Antibody Fv variants against a fibronectin type-III domain of human usherin

The starting design was an antibody Fv, with a heavy chain (HC) and a light chain (LC), modelled across the strands and adjoining loops of a fibronectin type-III domain of human usherin. All structures and binding outcomes here were computed, and none was measured.

Target sequence: APQEVQPPVAKSLPSSLLLSWNPPKKANGIITQYCLYMDGRLIYSGSEENYIVTDLAVFTPHQFLLSACTHVGCTNSSWVLLYTAQLPPE

Starting design: VH: QITLKESGPTLVKPTQTLTLTCTFSGFSLDDNPIKVSWIRQPPGKALEWLASINSNGTTHNNPSLKSRLTVTKDTSKNQVVLTMTNMDPVDTATYYCAREVRDGPNFIPFDIWGQGTLVTVSS VL: DIQMTQSPSSLSTSVGDRVTITCRASQDILDLLAWYQQKPGKAPKLLIYAADNLQSGVASRFSGSGSGTDFTFTISSLQPEDVATYFCQQSRRRPYTFGQGTKLEIK

Co-folded model of the target and the binder:
């Protein structure tokens, strides 16, 4: 199973979060998929190393967790809190 | 110093298989978060993204070309190889390899390109 | 696929003039838009990413703006070495797609 799975990072927009992540440093095999959880709910499953969430409230926190899997098993990152951006300056 | 260079045949006959190699230096495909992509440009026409490969070997192909494309890597040689089957004169183009990187949360698409290699498909 | 449409297709103007090129996406691409410069016989060179971020080593006369579907590329004061074709590219969804390009010439 993978080791040292890092949580995602994001570029924050007012109504969107552009999430990305790195493969685990110690994959211990071929990564077969990633699962991304937002506020406890699975929002993405696949082989991509990024995901875009839209239609979010402005300046609102969301918790994210990334799971990385090999054919042997999956390992979770820690949770991370990420905010959508404030409205653009005027 | 980061460089990429395409190599392979410059003339291919219709129905043959094209194999191009991208040899790069100054980075490793094992260095997250880097991807290498193949992009082509027919003479006088727009660029067309063909395929990408990332550090864990995952590939994505342009669906308009479906199973014609295979991308593989050899990280010990700093190479990425494109194989494109059933070549046709419409596939005549300059073929580039390019890298994509991430700077923190920002994707920077195709920040460094190879010089390109013209591949002519003619009978 | 997301279609990228540039305007104008060609432009001829004078040194020192302000140049404006637009790019329209057929779908919302947030700010995931890049601009490239390509001179004849050369590979493209990245100028701007994420709509308005100037790539390292690129002259400050180049800028970009926009979000969603409508984007603008600007050269504040045209220089002789800026003669090239310019094109946009979206990276919101695969296949990544490019505009058809704008050929810039000096009168």
């Amino acid at each position: 199973a993978p080791q040292e799975v890092q949580p995602p990072v994001a570029k924050s927009l007012p109504s969107s979060l552009l999430l990305s992540w790195n493969p685990p440093k110690k994959a211990n095999g071929i990564i077969t998929q990633y699962c991304l959880y937002m506020d406890g709910r699975l929002i993405y499953s696949g082989s991509e190393e990024n995901y875009i969430v839209t239609d979010l409230a402005v300046f609102t926190p969301h918790q994210f967790l990334l799971s990385a899997c090999t054919h042997v098993g999956c390992t979770n990152s820690s949770w991370v809190l990420l905010y959508t951006a404030q409205l653009p300056p005027e | 110093q980061i460089t990429l260079k395409e190599s392979g045949p410059t003339l291919v006959k219709p129905t043959q298989t094209l194999t191009l190699t991208c040899t790069f230096s100054g980075f490793s495909l094992d260095d997250n978060p880097i991807k290498v992509s193949w992009i082509r440009q027919p003479p006088g026409k727009a660029l067309e993204w063909l395929a990408s490969i990332n550090s864990n070997g995952t590939t994505h192909n342009n669906p308009s070309l479906k199973s014609r494309l295979t991308v593989t890597k050899d990280t010990s040689k700093n190479q990425v190889v494109l194989t494109m089957t059933n070549m046709d004169p419409v596939d005549t183009a300059t073929y580039y390899c390019a890298r994509e990187v991430r700077d923190g949360p920002n994707f920077i698409p195709f920040d460094i390109w190879g010089q390109g290699t013209l591949v002519t498909v003619s009978s | 696929d997301i279609q990228m449409t540039q305007s104008p297709s060609s432009l001829s103007t004078s040194v020192g003039d302000r140049v404006t090129i637009t790019c329209r996406a057929s779908q919302d691409i947030l700010d995931l838009l890049a601009w490239y410069q390509q001179k004849p016989g050369k590979a493209p060179k990245l100028l701007i990413y994420a709509a308005d971020n100037l790539q390292s080593g690129v002259a400050s006369r180049f800028s970009g703006s926009g979000s969603g579907t409508d984007f603008t590329f600007t050269i504040s004061s045209l220089q002789p070495e800026d003669v090239a074709t310019y094109f946009c590219q979206q990276s919101r969804r695969r296949p990544y797609t490019f505009g058809q390009g704008t050929k810039l010439e000096i009168k």

Residues were numbered sequentially along each chain, without an antibody scheme. On the target's strands, LC Leu30 lay against Leu18 and Ile52, LC Leu32 against Leu18, and HC Pro105 against Ala10 and Lys11, while LC Asp31 formed a salt bridge with Lys11. HC Arg102 reached along target Ser20, Trp21 and Asn22, and HC Asn32 rested on target Asn22 and Pro23. At an acidic target loop, HC Asn54 hydrogen-bonded to Glu49, and Glu48 made a hydrogen bond with HC His60 and a salt bridge with LC Arg94. Each trial applied one mutation to the baseline, the best design up to that point.

1. HC N32I, in CDR-H1, was predicted to roughly match the baseline. Isoleucine lay against target Asn22 and Pro23 as asparagine had, suggesting that a polar or a nonpolar side chain of this size could provide the contact. Asn32 was retained.

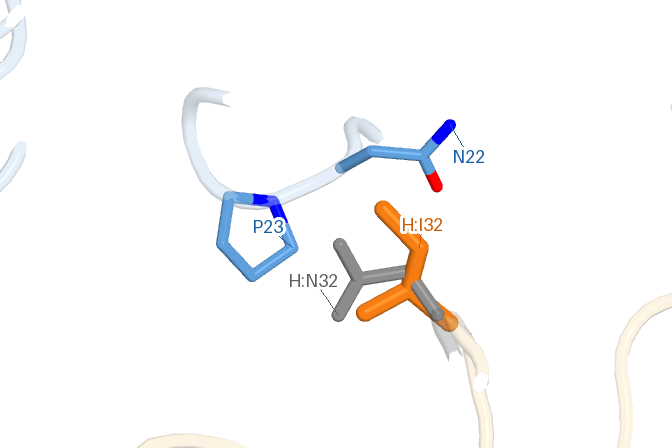
HC N32I beside target Asn22 and Pro23, with the old side chain in gray, the new one in orange and target residues in blue. Throughout, dashed lines are the polar contacts of just the one model drawn; a bond that most other predictions lack is treated as absent in the text.

2. With HC P33N applied in CDR-H1, binding was expected to strengthen. Both residues only grazed target Asn22, and the differences lay elsewhere: HC Asn32 gained a hydrogen bond to target Asn22, HC Pro105 reached target Val9, and HC Arg102 lost its hydrogen bond to target Ser20. Removing proline's backbone constraint may have let the loop settle more favorably. This variant became the baseline.

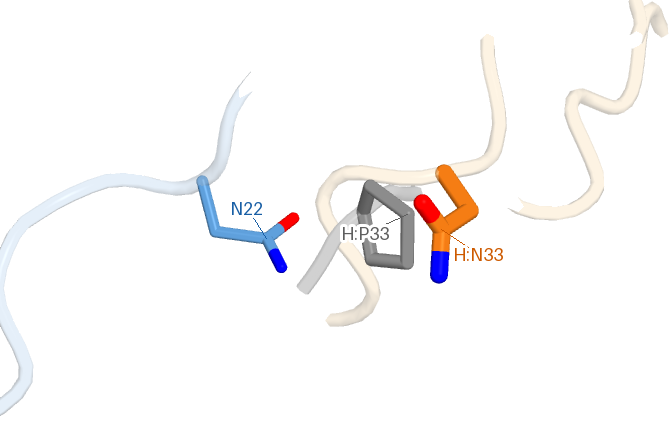
HC P33N with target Asn22.

3. For HC R102V, in CDR-H3, the computed verdict was strongly unfavorable. In the baseline, arginine hydrogen-bonded to target Asn22 and to the backbone of Trp21 and Glu49, and also formed a salt bridge with Glu49. The valine variant could not be placed reliably on the target. A short, nonpolar side chain can make none of those bonds, which probably explained the drop. Arg102 stayed.

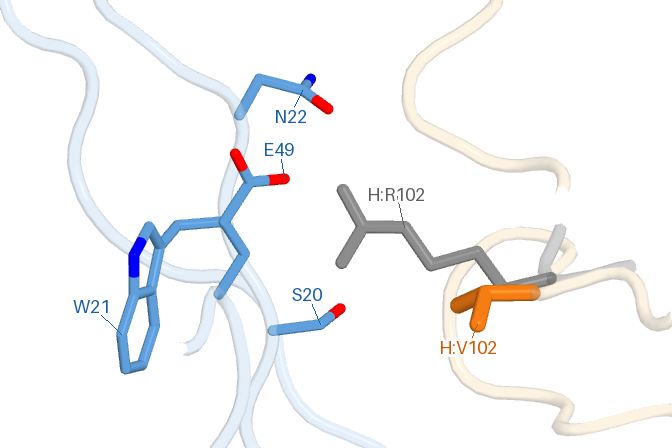
HC R102V laid onto the earlier design's pose, with target Ser20, Trp21, Asn22 and Glu49.

4. LC L30S, in CDR-L1, was predicted to fall far below the baseline. Leucine had packed against target Leu13 and Ile52, whereas serine only brushed Leu13, Leu18 and Ile52. The Fv shifted, gaining polar contacts through CDR-H1 but losing those of HC His60 with target Glu48 and HC Pro105 with target Val9. Serine was probably too small and polar to cover this hydrophobic patch, and the mutation was dropped.

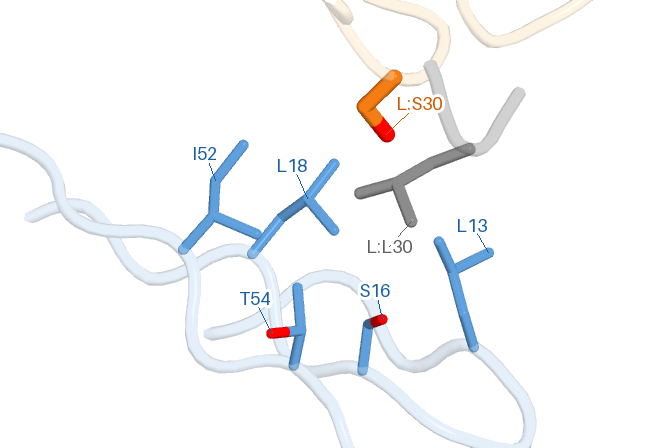
LC L30S with target Leu13, Ser16, Leu18, Ile52 and Thr54.

5. When LC D31K was introduced in CDR-L1, modelled binding weakened sharply. Aspartate had formed a salt bridge with target Lys11 and touched Leu13, and with lysine no dependable binding arrangement emerged. The likely cause was that the charge reversal turned attraction to Lys11 into repulsion. Asp31 was kept.

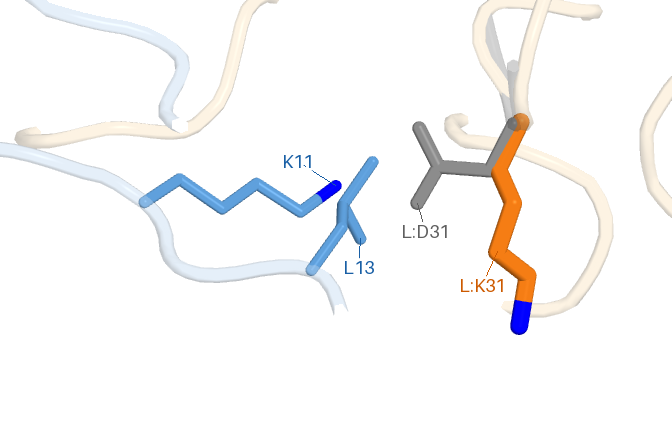
LC D31K laid onto the earlier design's pose, with target Lys11 and Leu13.

6. The prediction for HC H60W, in CDR-H2, was favorable. Histidine's hydrogen bond to target Glu48 gave way to tryptophan packing against Glu49. HC Asn32 gained contact with target Lys25 and a hydrogen bond to the Pro23 backbone, and HC Asn33 bonded to target Asn22. HC Arg102 lost its bond to the target Trp21 backbone, and HC Pro105 left target Val9. The broad indole ring and the closer fit of CDR-H1 may both have contributed. The mutation was carried forward alongside P33N.

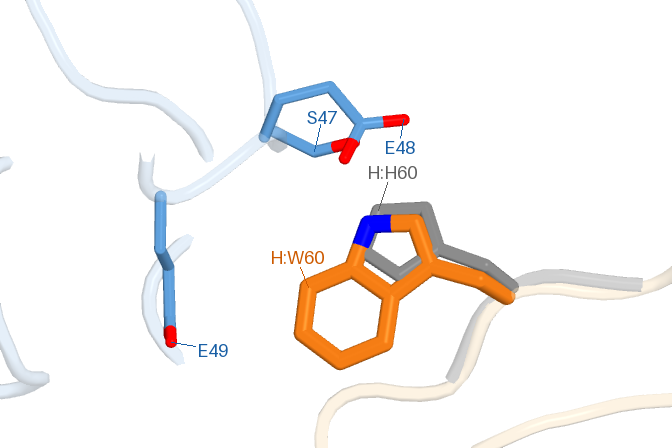
HC H60W with target Ser47, Glu48 and Glu49, the old binder laid onto the new pose.

7. HC G104R, in CDR-H3, underperformed the baseline in the prediction. Glycine had made only glancing contact with target Val9 and Ser20. Arginine packed against Val9, but neighboring HC Pro105 lost contact with target Ala10. The loop may have depended on glycine's small size or backbone freedom, and Gly104 remained.

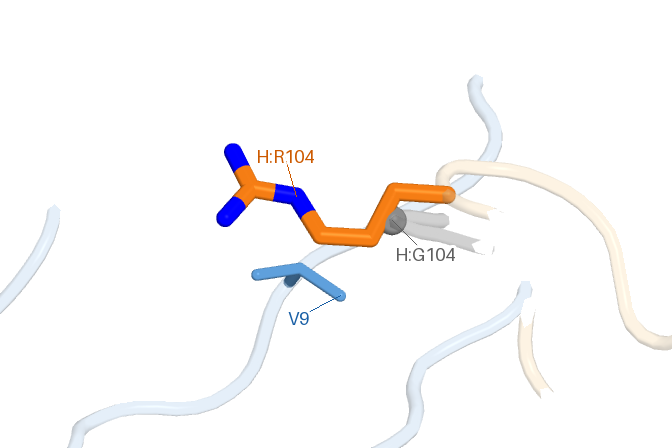
HC G104R with target Val9.

8. With HC N106I applied in CDR-H3, binding was expected to stay about the same. Asparagine had scarcely reached target Lys11, while isoleucine packed against it. The added contact brought no evident benefit, and the baseline stood.

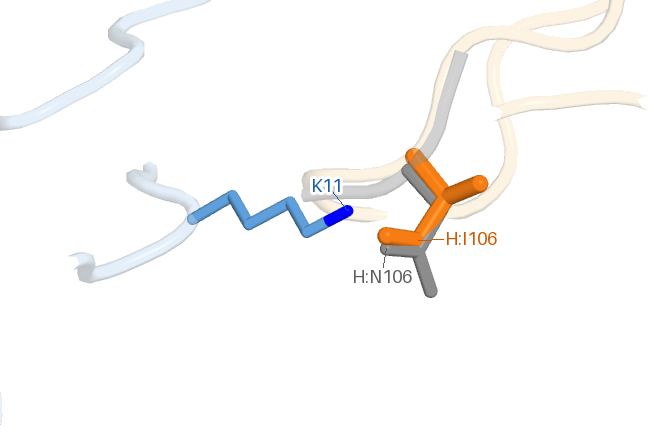
HC N106I with target Lys11.

9. For LC R92L, in CDR-L3, the computed verdict was neutral. Both side chains rested on target Ile52, which suggested that arginine served here through its hydrocarbon stem more than its charge. Arg92 was retained.

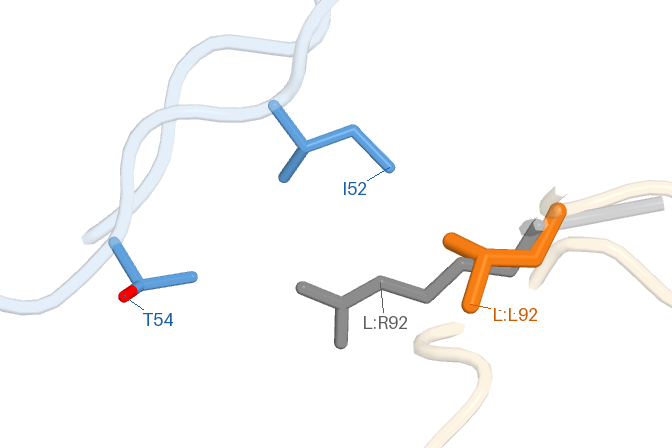
LC R92L with target Ile52 and Thr54.

10. HC N33P, a return to the starting residue, was predicted to underperform the baseline. Asparagine's hydrogen bond to target Asn22 was reduced to a faint touch. HC Asn32 also lost its bond to target Asn22 and its contact with Lys25, and HC Arg102 no longer packed against target Trp21. As in trial 2, proline appeared to hinder its neighbors. Asn33 stayed.

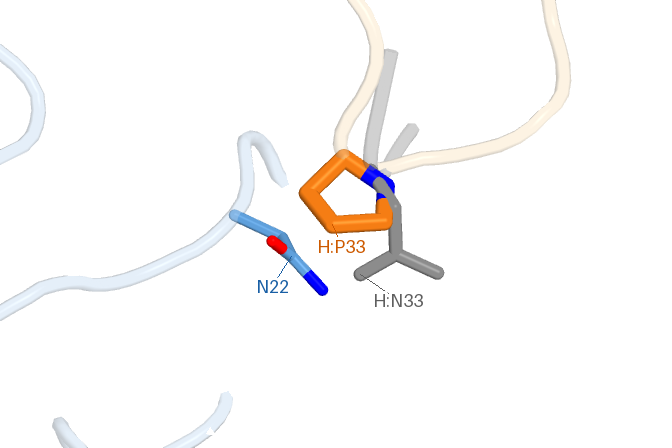
HC N33P with target Asn22.

11. When LC R92K was introduced, modelled binding was essentially unchanged. Lysine lay against target Ile52 just as arginine and leucine had, consistent with a site that accepts several side chains with an aliphatic stretch. The mutation was not adopted.

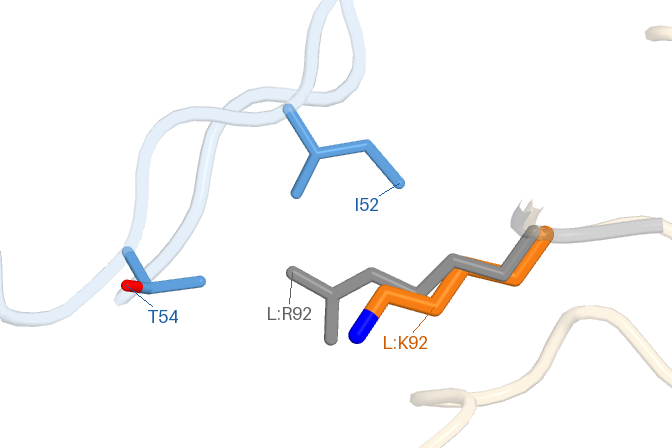
LC R92K with target Ile52 and Thr54.

12. The prediction for LC L30F was favorable. Leucine contacted target Leu18 and Ile52 in this baseline, and phenylalanine kept both while extending to Thr54. Taken with the serine result, this suggested that fuller hydrophobic coverage of these strands helped. Phe30 joined HC Asn33 and HC Trp60 in the baseline.

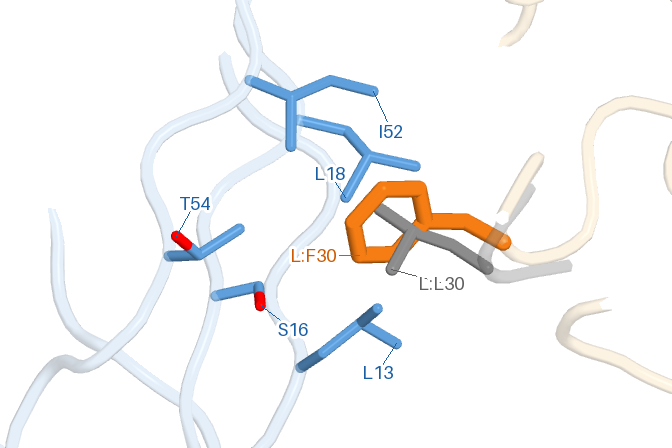
LC L30F with target Leu13, Ser16, Leu18, Ile52 and Thr54.

13. HC W60S was predicted to fall below the baseline. Tryptophan's packing against target Glu49 disappeared, and serine found no lasting contact. HC Asn56 exchanged its hydrogen bonds to the target backbone at Gly29 and Ile31 for one at Pro24, while HC Asn32 left target Lys25 and bonded to Gln6. The large ring may therefore have helped to position the surrounding loops. Trp60 was kept.

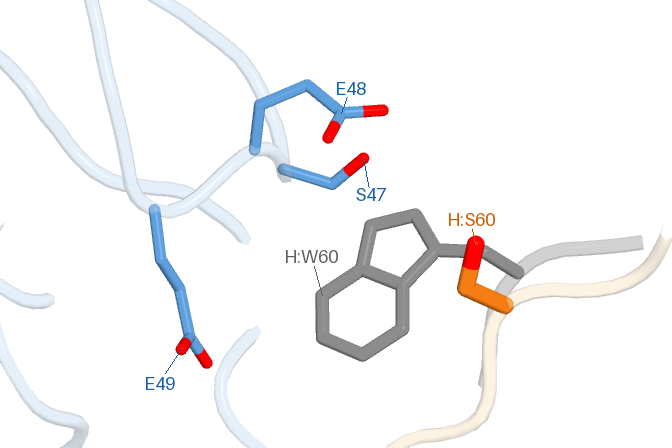
HC W60S with target Ser47, Glu48 and Glu49.

14. With HC W60E applied, binding was expected to weaken greatly. Glutamate made no stable contact to replace the packing against target Glu49. HC Asn56 lost its hold on target Gly29 and Ile31, although HC Asn32 gained a bond to target Gln6. A negative charge near target Glu48 and Glu49 plausibly made this costlier than serine. The baseline stood.

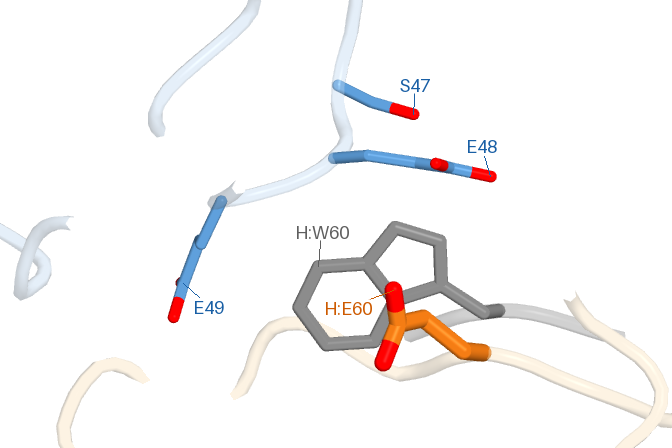
HC W60E with target Ser47, Glu48 and Glu49.

15. For HC N54E, in CDR-H2, the computed verdict was strongly unfavorable. Asparagine had hydrogen-bonded to target Glu49, whereas glutamate lay against target Pro23 with its charge close to that of Glu49. HC Asn56 again lost its contacts with target Gly29 and Ile31. Repulsion from the acidic loop was the likely explanation, and Asn54 remained.

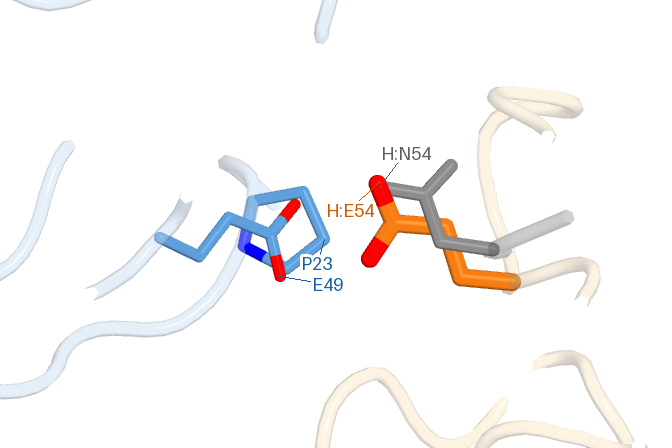
HC N54E with target Pro23 and Glu49.

16. HC W60Y underperformed the baseline in the prediction. Where tryptophan had packed against target Glu49, tyrosine packed against Glu48 and hydrogen-bonded to Glu49 and the Ser47 backbone. HC Asn56, however, gave up target Gly29 and Ile31 for a bond to the Pro24 backbone. The new polar contacts apparently did not make up for the arrangement that tryptophan supported. The mutation was dropped.

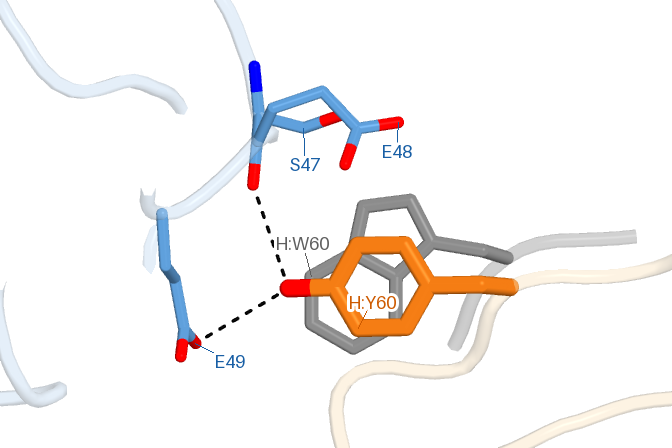
HC W60Y with target Ser47, Glu48 and Glu49.

17. When LC D31Y was introduced, modelled binding stayed about level. The salt bridge to target Lys11 was replaced by packing against Lys11 and Leu18. HC Asn106 gained a hydrogen bond to target Lys11, and HC Pro105 lost contact with target Ala10. These changes seemed to offset one another, so a negative charge did not appear essential here. Asp31 was retained.

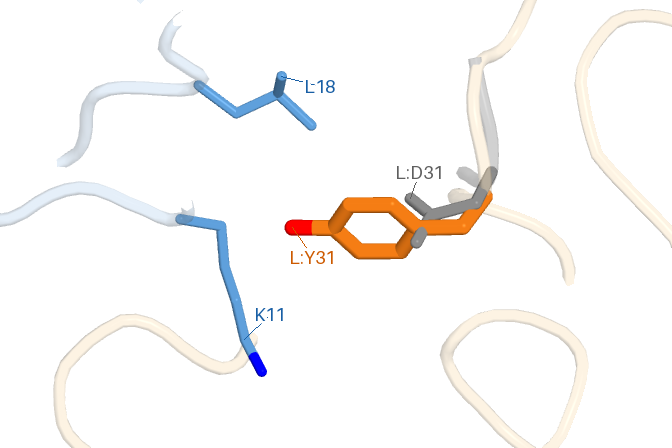
LC D31Y with target Lys11 and Leu18.

The best design overall was the variant from trial 12, carrying HC P33N, HC H60W and LC L30F. Its predicted binding was far better than that of the start, and its interface was modelled with confidence.

Final design: VH: QITLKESGPTLVKPTQTLTLTCTFSGFSLDDNNIKVSWIRQPPGKALEWLASINSNGTTWNNPSLKSRLTVTKDTSKNQVVLTMTNMDPVDTATYYCAREVRDGPNFIPFDIWGQGTLVTVSS VL: DIQMTQSPSSLSTSVGDRVTITCRASQDIFDLLAWYQQKPGKAPKLLIYAADNLQSGVASRFSGSGSGTDFTFTISSLQPEDVATYFCQQSRRRPYTFGQGTKLEIK

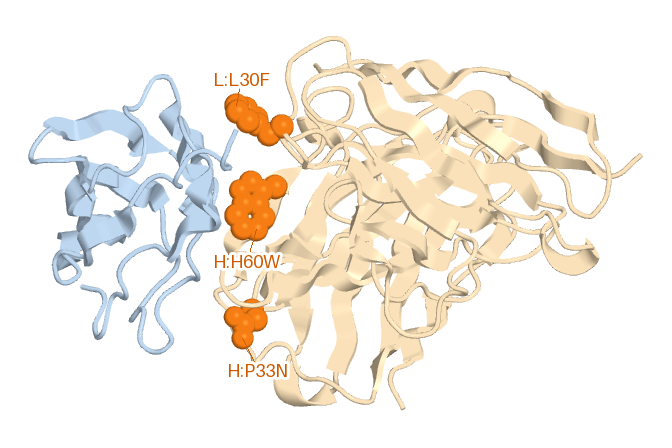
The whole final complex, with the target in pale blue, the binder in pale orange and side chains that differ from the start as orange spheres.

On the target's strands, the predictions favored a large hydrophobic side chain at LC position 30 to cover target Leu18, Ile52 and Thr54, with phenylalanine the best of those tried. LC Leu32 and LC Arg92 shared that patch, and the latter could equally be leucine or lysine. Facing target Lys11, LC position 31 accepted either aspartate for charge pairing or tyrosine for packing.

Around target Ser20 to Lys25, the predictions favored the long, hydrogen-bonding HC Arg102, together with asparagine at HC position 33. Glycine was preferred to arginine at HC position 104, while HC positions 32 and 106 tolerated isoleucine when tested. At target Glu48 and Glu49, the preferred partners were a neutral hydrogen-bond donor, HC Asn54, and a broad ring, HC Trp60, with salt bridges from HC Lys35 and LC Arg94. In that arrangement HC Asn56 also held the target backbone at Gly29 and Ile31.

The predictions weighed most heavily against acidic residues at HC positions 54 and 60, lysine at LC position 31, serine at LC position 30 and valine at HC position 102. They also disfavored proline at HC position 33 and the replacement of HC Trp60 by serine or tyrosine.